A nanobody for the small subunit of exodeoxyribonuclease 7, round by round

The target is the small subunit of exodeoxyribonuclease 7 from a Gammaproteobacteria bacterium, and the binder is a nanobody. The site poses a mixed chemical problem. Greasy target residues V58, L61 and M62 lie close to acidic E55 and E59, and a short strand (T68 to P70) runs alongside. A binder must cover the grease without stranding charge on it, yet still answer the acids. Structures and verdicts alike are computed estimates of interface quality, with no laboratory test behind them.

Residues are counted sequentially along each chain, not by an antibody scheme. The baseline is the best design so far, and each round's mutations were made on it together.

Target sequence: MTSKKSVDLEKTLSDLEQIVEDLEDGQLSLEDAMKRFEEGVKLTRICQKTLKEAEQKVEILMKNSDDTVPFGTDEESEK

Starting nanobody, the first baseline: QVQLVESGGGLVQAGGSLRLSCAASGITSSLFGQGWYRQAPGKERELVAGISRYFGRAYYADSVKGRFTISRDNAKNTVYLQMNSLKPEDTAVYYCAAFVTGEEVRKYWGQGTQVTVSS

A model of the two together, with the target as the first chain:
Amino acid sequence: MTSKKSVDLEKTLSDLEQIVEDLEDGQLSLEDAMKRFEEGVKLTRICQKTLKEAEQKVEILMKNSDDTVPFGTDEESEK
Amino acid sequence: QVQLVESGGGLVQAGGSLRLSCAASGITSSLFGQGWYRQAPGKERELVAGISRYFGRAYYADSVKGRFTISRDNAKNTVYLQMNSLKPEDTAVYYCAAFVTGEEVRKYWGQGTQVTVSS
């Protein structure tokens, strides 16, 4: 299940597969194909950021006495 | 709601071994990692071992390196701690922890299981 604040990597990969299939079908207009490609690039970036943030935040929580740490990668943020 | 159930604690002689397990349930978002902490009387809860979900990286307190091994079964959201060469100073309540995302990453705790190592 997809959560509101975290990326479901399996769903994101499934969505990326669907984007690739839509582009390979060749039935999209040029404009629609560009939109799907841009969506795919965005999802890939989200996956990469989410994986890095997840590892970093777990390490922080392991070392600190706090019970929570902020999480949430915006599209333009680097972590 | 997130629930963590520990098992495997008990009384053991110094030099002995125990294996703890912890099953997590009720997780409706992403589990980012699991770990074990311990708390001896009068002390703060301290990390013993942790393992991240995605890269599988294990983390150990210096005092247990070489003696304790953390492992996981991601399909069951279960983490294990194999404790070998136990010492009286390992005596504590051991708590399972889960690191679960939401609006923030949060630690969730089990009820704890007592480990007592007699000399």

Round 1. The mutations were S30Q in CDR1, S52→Y and Y59→R in CDR2, and E104→L in CDR3. Once this variant was considered, binding to the target was expected to decrease relative to the baseline, which stayed in place. S52 and Y59 had each hydrogen-bonded to target E55, Y59 had also packed on E59 and M62, and E104 had rested on T68; S30 had no steady contact. The model could not place the variant reliably, so its new contacts are unknown. One possible reason is that R59 put a charge where an uncharged ring had covered M62.

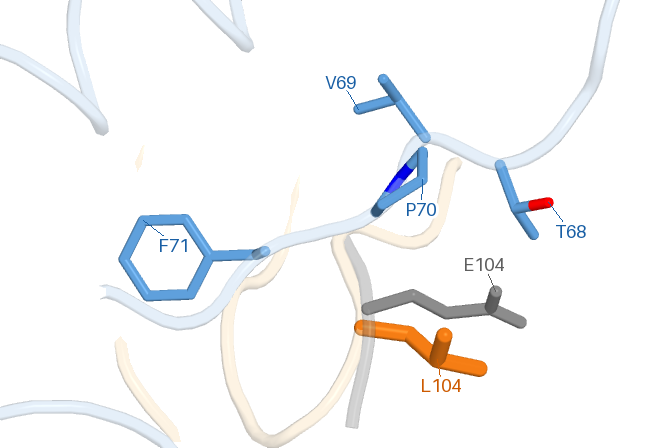
The E104→L mutation near target residues T68, V69, P70 and F71, with the old side chain gray, the new one orange and the target blue. Dashes in these pictures mark polar contacts in a single prediction; the discussion ignores those that don't recur across predictions.

Round 2. The mutations were S29→L and F32→Y in CDR1, F55→M in CDR2, and F99→K in CDR3. The variant was predicted to bind the target less strongly than the baseline, which was kept. F99 had packed on target V58, L61 and M62, F32 on A54, V58 and F71, and F55 on E55, while S29 touched nothing steadily. No dependable pose emerged. Lysine at 99 probably hurt, since it brings a charge into a greasy patch.

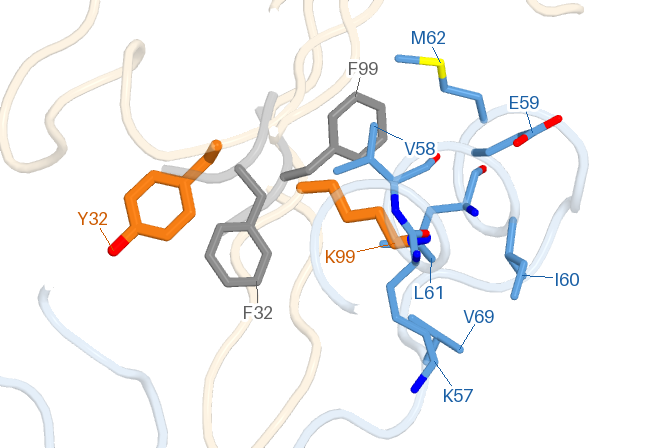
F99→K and F32→Y laid onto the earlier pose, near target residues K57, V58, E59, I60, L61, M62 and V69.

Round 3. The mutations were F32→L in CDR1 and F99→Y, E103→G and V105→I in CDR3. For this variant, predicted affinity for the target rose relative to the baseline, and it became the new baseline. Y99 kept the packing on target V58, L61 and M62. L32 held A54 and V58 but let go of F71, and position 103 stayed at the edge of F71. I105 kept V105's contacts with L61, V69 and F71, including the backbone pairing with V69, and added A54 and K57. That extra greasy surface may have helped, although R57's salt bridge with E55 disappeared from the model.

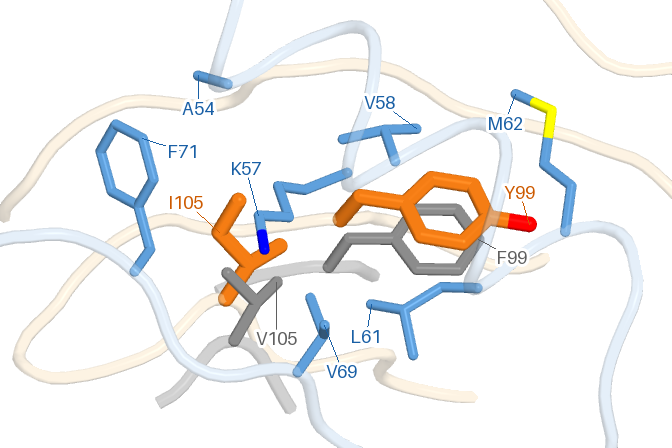
V105→I and F99→Y near target residues A54, K57, V58, L61, M62, V69 and F71.

Round 4. The mutations were I51→P in CDR2 and Y99→S and T101→M in CDR3. Once this variant was considered, binding was expected to decrease greatly relative to the baseline, which stood. I51 had only grazed target M62, and T101 only F71, whereas Y99 had covered V58, L61 and M62. The variant's placement was too uncertain to read. Serine is small and polar, so it probably could not replace the tyrosine's cover.

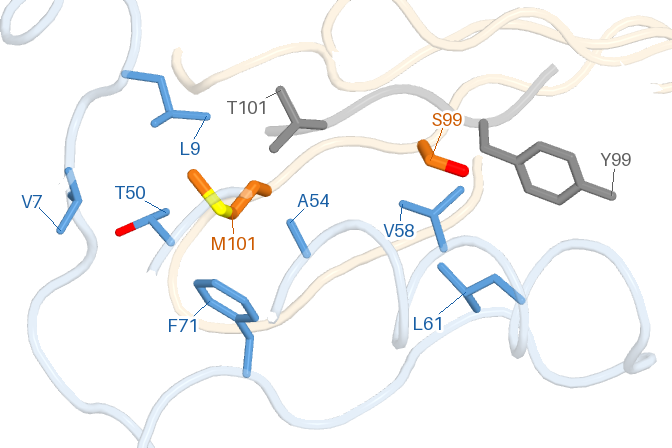
T101→M and Y99→S near target residues V7, L9, T50, A54, V58, L61 and F71.

Round 5. Three CDR3 mutations came together: Y99→I, E104→N and I105→F. The variant was predicted to bind the target less strongly than the baseline, which was retained. Y99 had packed on target V58, L61 and M62, E104 on T68, and I105 on A54, K57, L61, V69 and F71. Their replacements could not be placed with confidence. Phenylalanine is bulkier than isoleucine, and may have been hard to fit among so many neighbors.

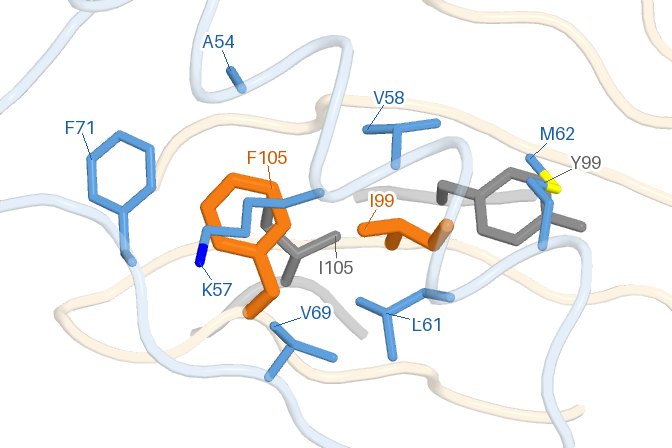
I105→F and Y99→I near target residues A54, K57, V58, L61, M62, V69 and F71.

Round 6. The mutations were Y54→F, F55→H and Y59→P in CDR2, and K107→Y in CDR3. For this variant, predicted affinity for the target fell far below the baseline, which was unchanged. Y54 and F55 had both packed on target L51, and Y59 on E59 and M62. K107 had hydrogen-bonded to the backbone of L61, N64 and D66 and lain against D67. The new contacts are unresolved. Tyrosine lacks lysine's positive charge, a likely loss beside D67.

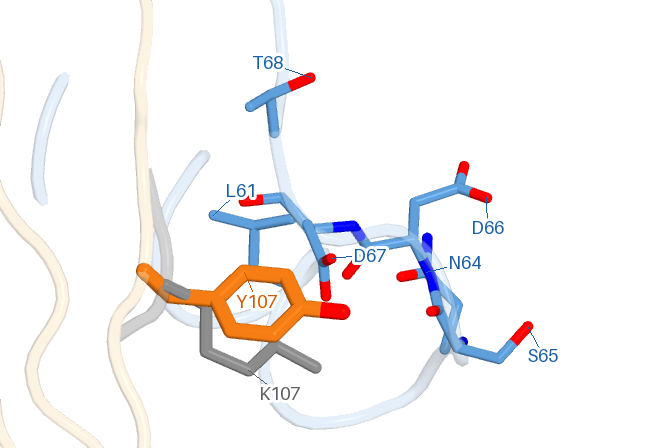
K107→Y laid onto the earlier pose, near target residues L61, N64, S65, D66, D67 and T68.

Round 7. The mutations were I51→D and F55→L in CDR2, and Y99→R in CDR3. Once this variant was considered, binding was expected to drop sharply relative to the baseline, which carried on. I51 had skimmed target M62, F55 had packed on L51, K52 and E55, and Y99 had covered V58, L61 and M62. The model offered no trustworthy arrangement. Two of the newcomers are charged and sit near greasy residues, which is a plausible cause.

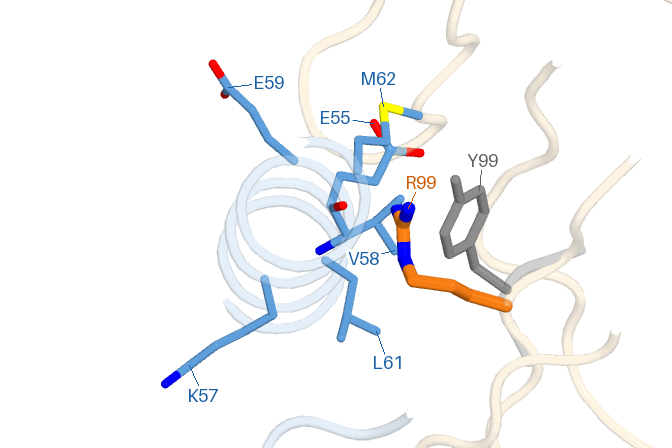
Y99→R laid onto the earlier pose, near target residues E55, K57, V58, E59, L61 and M62.

Round 8. The mutations were G50→S and R53→Y in CDR2, and Y99→L in CDR3. The variant was predicted to bind the target less strongly than the baseline, which remained. G50 and R53 had made only marginal contact, with target M62 and E55 respectively, while Y99 had packed on V58, L61 and M62. The new pose was unreliable. Leucine is greasy but has no ring, so some of the tyrosine's cover may have gone.

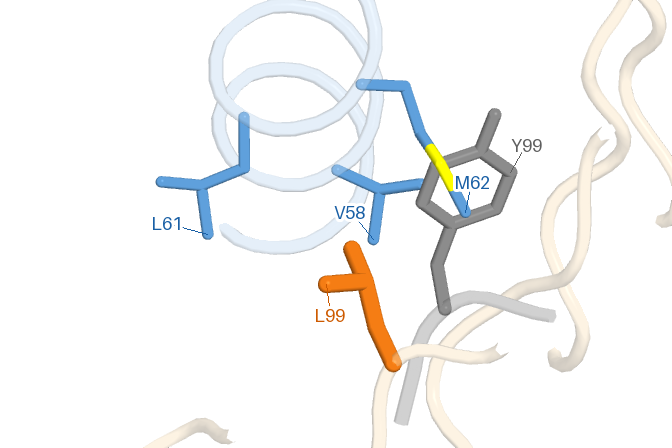
Y99→L near target residues V58, L61 and M62.

Round 9. The mutations were Y54→V and Y59→I in CDR2, and K107→R in CDR3. For this variant, predicted affinity for the target fell relative to the baseline, which was not replaced. Y54 had packed on target L51, Y59 on E59 and M62, and K107 had bonded to the L61 to D67 stretch. The variant's contacts could not be determined. Arginine keeps the positive charge, so suspicion falls more on the two lost aromatic rings.

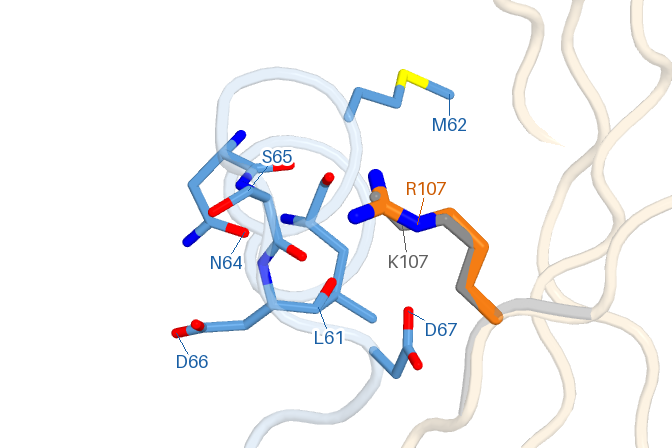
K107→R laid onto the earlier pose, near target residues L61, M62, N64, S65, D66 and D67.

Round 10. The mutations were Y54→S, F55→M and Y59→W in CDR2, and E104→Y in CDR3. Once this variant was considered, binding was expected to decrease relative to the baseline, which held. Y54 and F55 had shared target L51, Y59 had packed on E59 and M62, and E104 on T68. Again the modelled position was not dependable. Serine is probably too small to cover L51 as Y54 did.

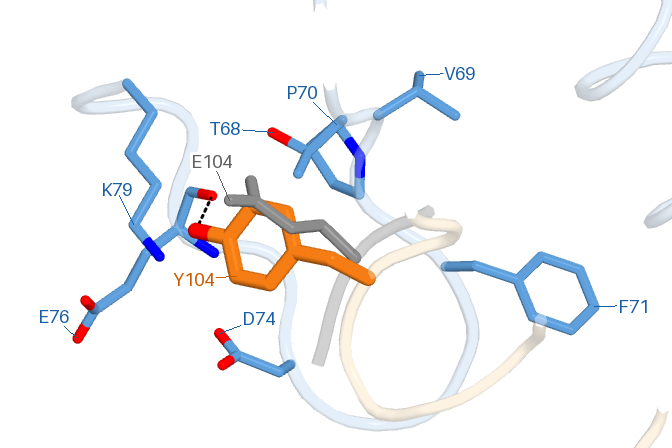
E104→Y near target residues T68, V69, P70, F71, D74, E76 and K79.

Round 11. Two CDR2 mutations were made, Y54→L and F55→L. The variant was predicted to bind the target less strongly than the baseline, which stayed. Both residues had packed on target L51 and bonded through their own backbone to E55, and F55 had also touched K52 and E55. What the leucines did is unclear. Both are greasy, so the loss hints that aromatic rings matter here.

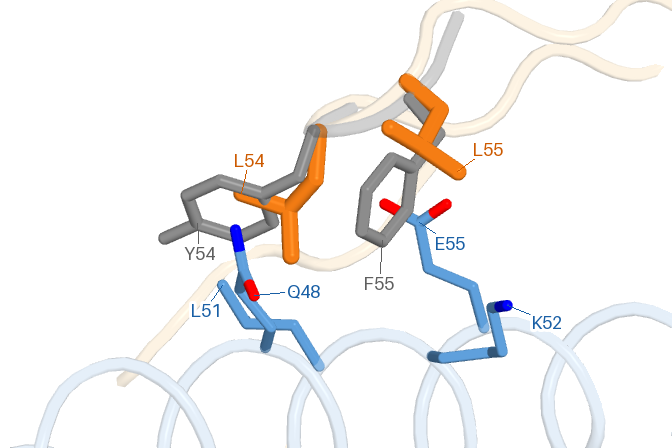
Y54→L and F55→L laid onto the earlier pose, near target residues Q48, L51, K52 and E55.

Round 12. The mutations were G50→S and S52→F in CDR2, and K107→R in CDR3. For this variant, predicted affinity for the target rose relative to the baseline, and it became the new one. S50 now packed on target M62. F52 gave up S52's hydrogen bond to E55 but packed on E55, V58 and M62. R107 kept all of K107's contacts and added a salt bridge with D67. The new greasy and charged contacts both suit their neighbors, but their shares cannot be separated.

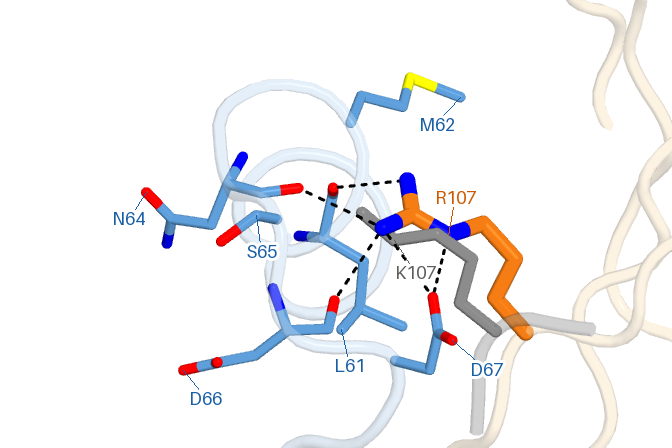
K107→R near target residues L61, M62, N64, S65, D66 and D67.

Round 13. The mutations were S30→K in CDR1 and T101→L in CDR3. Once this variant was considered, binding was expected to increase relative to the baseline, and it took over that role. S30 had only a backbone hydrogen bond to target E10. K30 packed on E10, L13 and S14, hydrogen-bonded to S14 and formed a salt bridge with E17. L101 turned T101's marginal touch into packing on L9, E10 and F71. Opposite charges at E17 offer a likely reason, with the leucine's grease perhaps contributing.

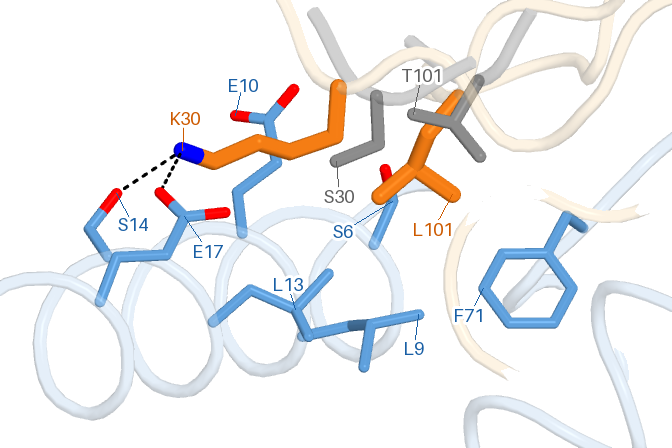
S30→K and T101→L near target residues S6, L9, E10, L13, S14, E17 and F71.

Round 14. The mutations were L32→I in CDR1, F55→Y in CDR2 and G103→Y in CDR3. The variant was predicted to bind the target less strongly than the baseline, which was kept. I32 packed on target A54 as well as L32's V58, but Y55 lost F55's contact with K52, and Y103 lost G103's backbone pairing with F71. K30, though not mutated, lost its salt bridge with E17, which may explain much of the drop.

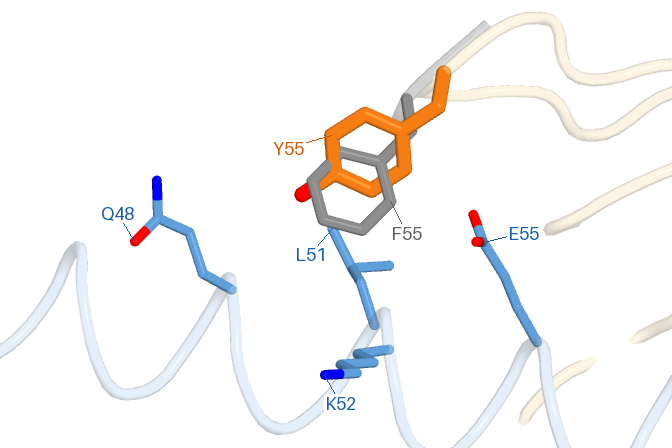
F55→Y near target residues Q48, L51, K52 and E55.

Round 15. The mutations were R53→Q and R57→S in CDR2, and L101→F in CDR3. For this variant, predicted affinity for the target fell far below the baseline, which survived. R53 had bridged to target E17, and R57 to E55 and E59; neither replacement made a steady contact. F101 exchanged L9 and E10 for S6 while keeping F71. Losing two positive charges opposite three acids is the likeliest cause.

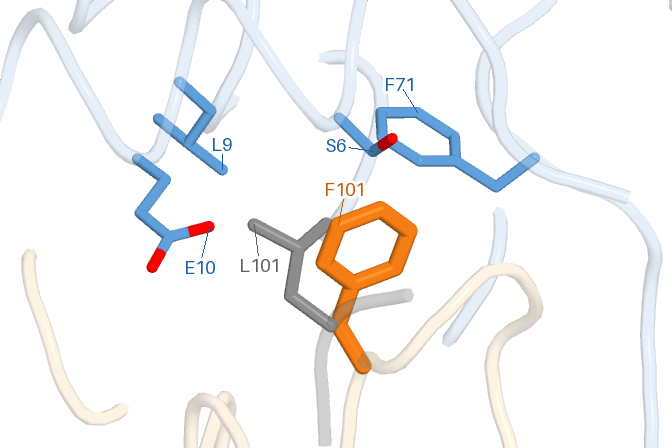
L101→F near target residues S6, L9, E10 and F71.

Round 16. The mutations were G33→A in CDR1, A58→T in CDR2 and E104→Y in CDR3. Once this variant was considered, binding was expected to increase relative to the baseline, and it became the new one. A33 only grazed target V58 and M62, and position 58 had no steady contact before or after. E104 had packed on T68 alone; Y104 packed on M1, T68, V69, P70 and E75 and hydrogen-bonded to E75. The larger aromatic side chain probably accounts for that wider reach.

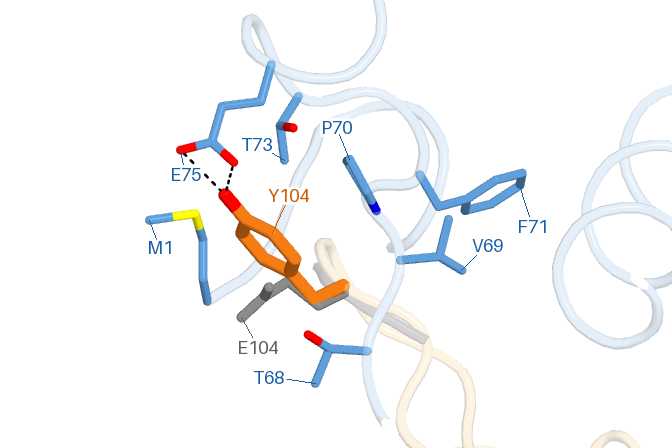
E104→Y near target residues M1, T68, V69, P70, F71, T73 and E75.

Round 17. The mutations were Y54→H and R57→S in CDR2, and G103→Y in CDR3. The variant was predicted to bind the target far less strongly than the baseline, which was unmoved. H54 kept target L51 but lost Y54's packing on L13 and hydrogen bond to E17. S57 lost the salt bridges with E55 and E59. Y103 kept the backbone pairing with F71 but not G103's backbone bonds to M1 and S6. The missing charge at 57 is a probable contributor.

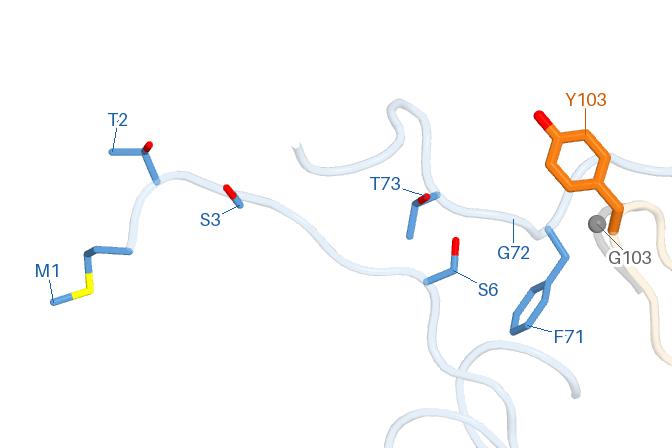
G103→Y near target residues M1, T2, S3, S6, F71, G72 and T73.

The best design overall is the one from round 16, predicted to bind far more strongly than the starting nanobody.

Final nanobody: QVQLVESGGGLVQAGGSLRLSCAASGITSKLLAQGWYRQAPGKERELVASIFRYFGRTYYADSVKGRFTISRDNAKNTVYLQMNSLKPEDTAVYYCAAYVLGGYIRRYWGQGTQVTVSS

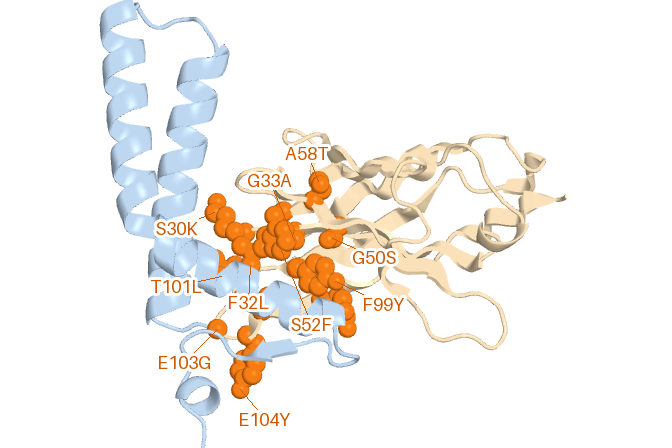
The whole final complex, with the target pale blue, the binder pale orange and the side chains that differ from the start shown as orange spheres.

What this target wants from a binder, as far as the predictions go, is an aromatic center ringed by positive charge. No mutation was tested alone, so each lesson is a tendency. At binder position 99 an aromatic residue is favored over target V58, L61 and M62; sets carrying lysine, arginine, serine, leucine or isoleucine there all fell. Y54, F55 and Y59 are best left alone, since every set that changed them did worse. F52 adds useful grease, and I105 looks better than valine or phenylalanine.

Around that center, the predictions favor arginine at 57 facing E55 and E59, arginine at 53 and lysine at 30 facing E17, and a positive residue at 107 beside D67. Arginine at 107 appeared in one weaker set and one stronger one, so its partners matter. The same is true of tyrosine at 104, which reaches M1, the strand and E75 in the final model. Leucine suits 101 better than the methionine or phenylalanine sets did, and glycine at 103 keeps backbone bonds that tyrosine partly lost. The things to avoid are charges at 51 or 99, and trading away the arginine at 57.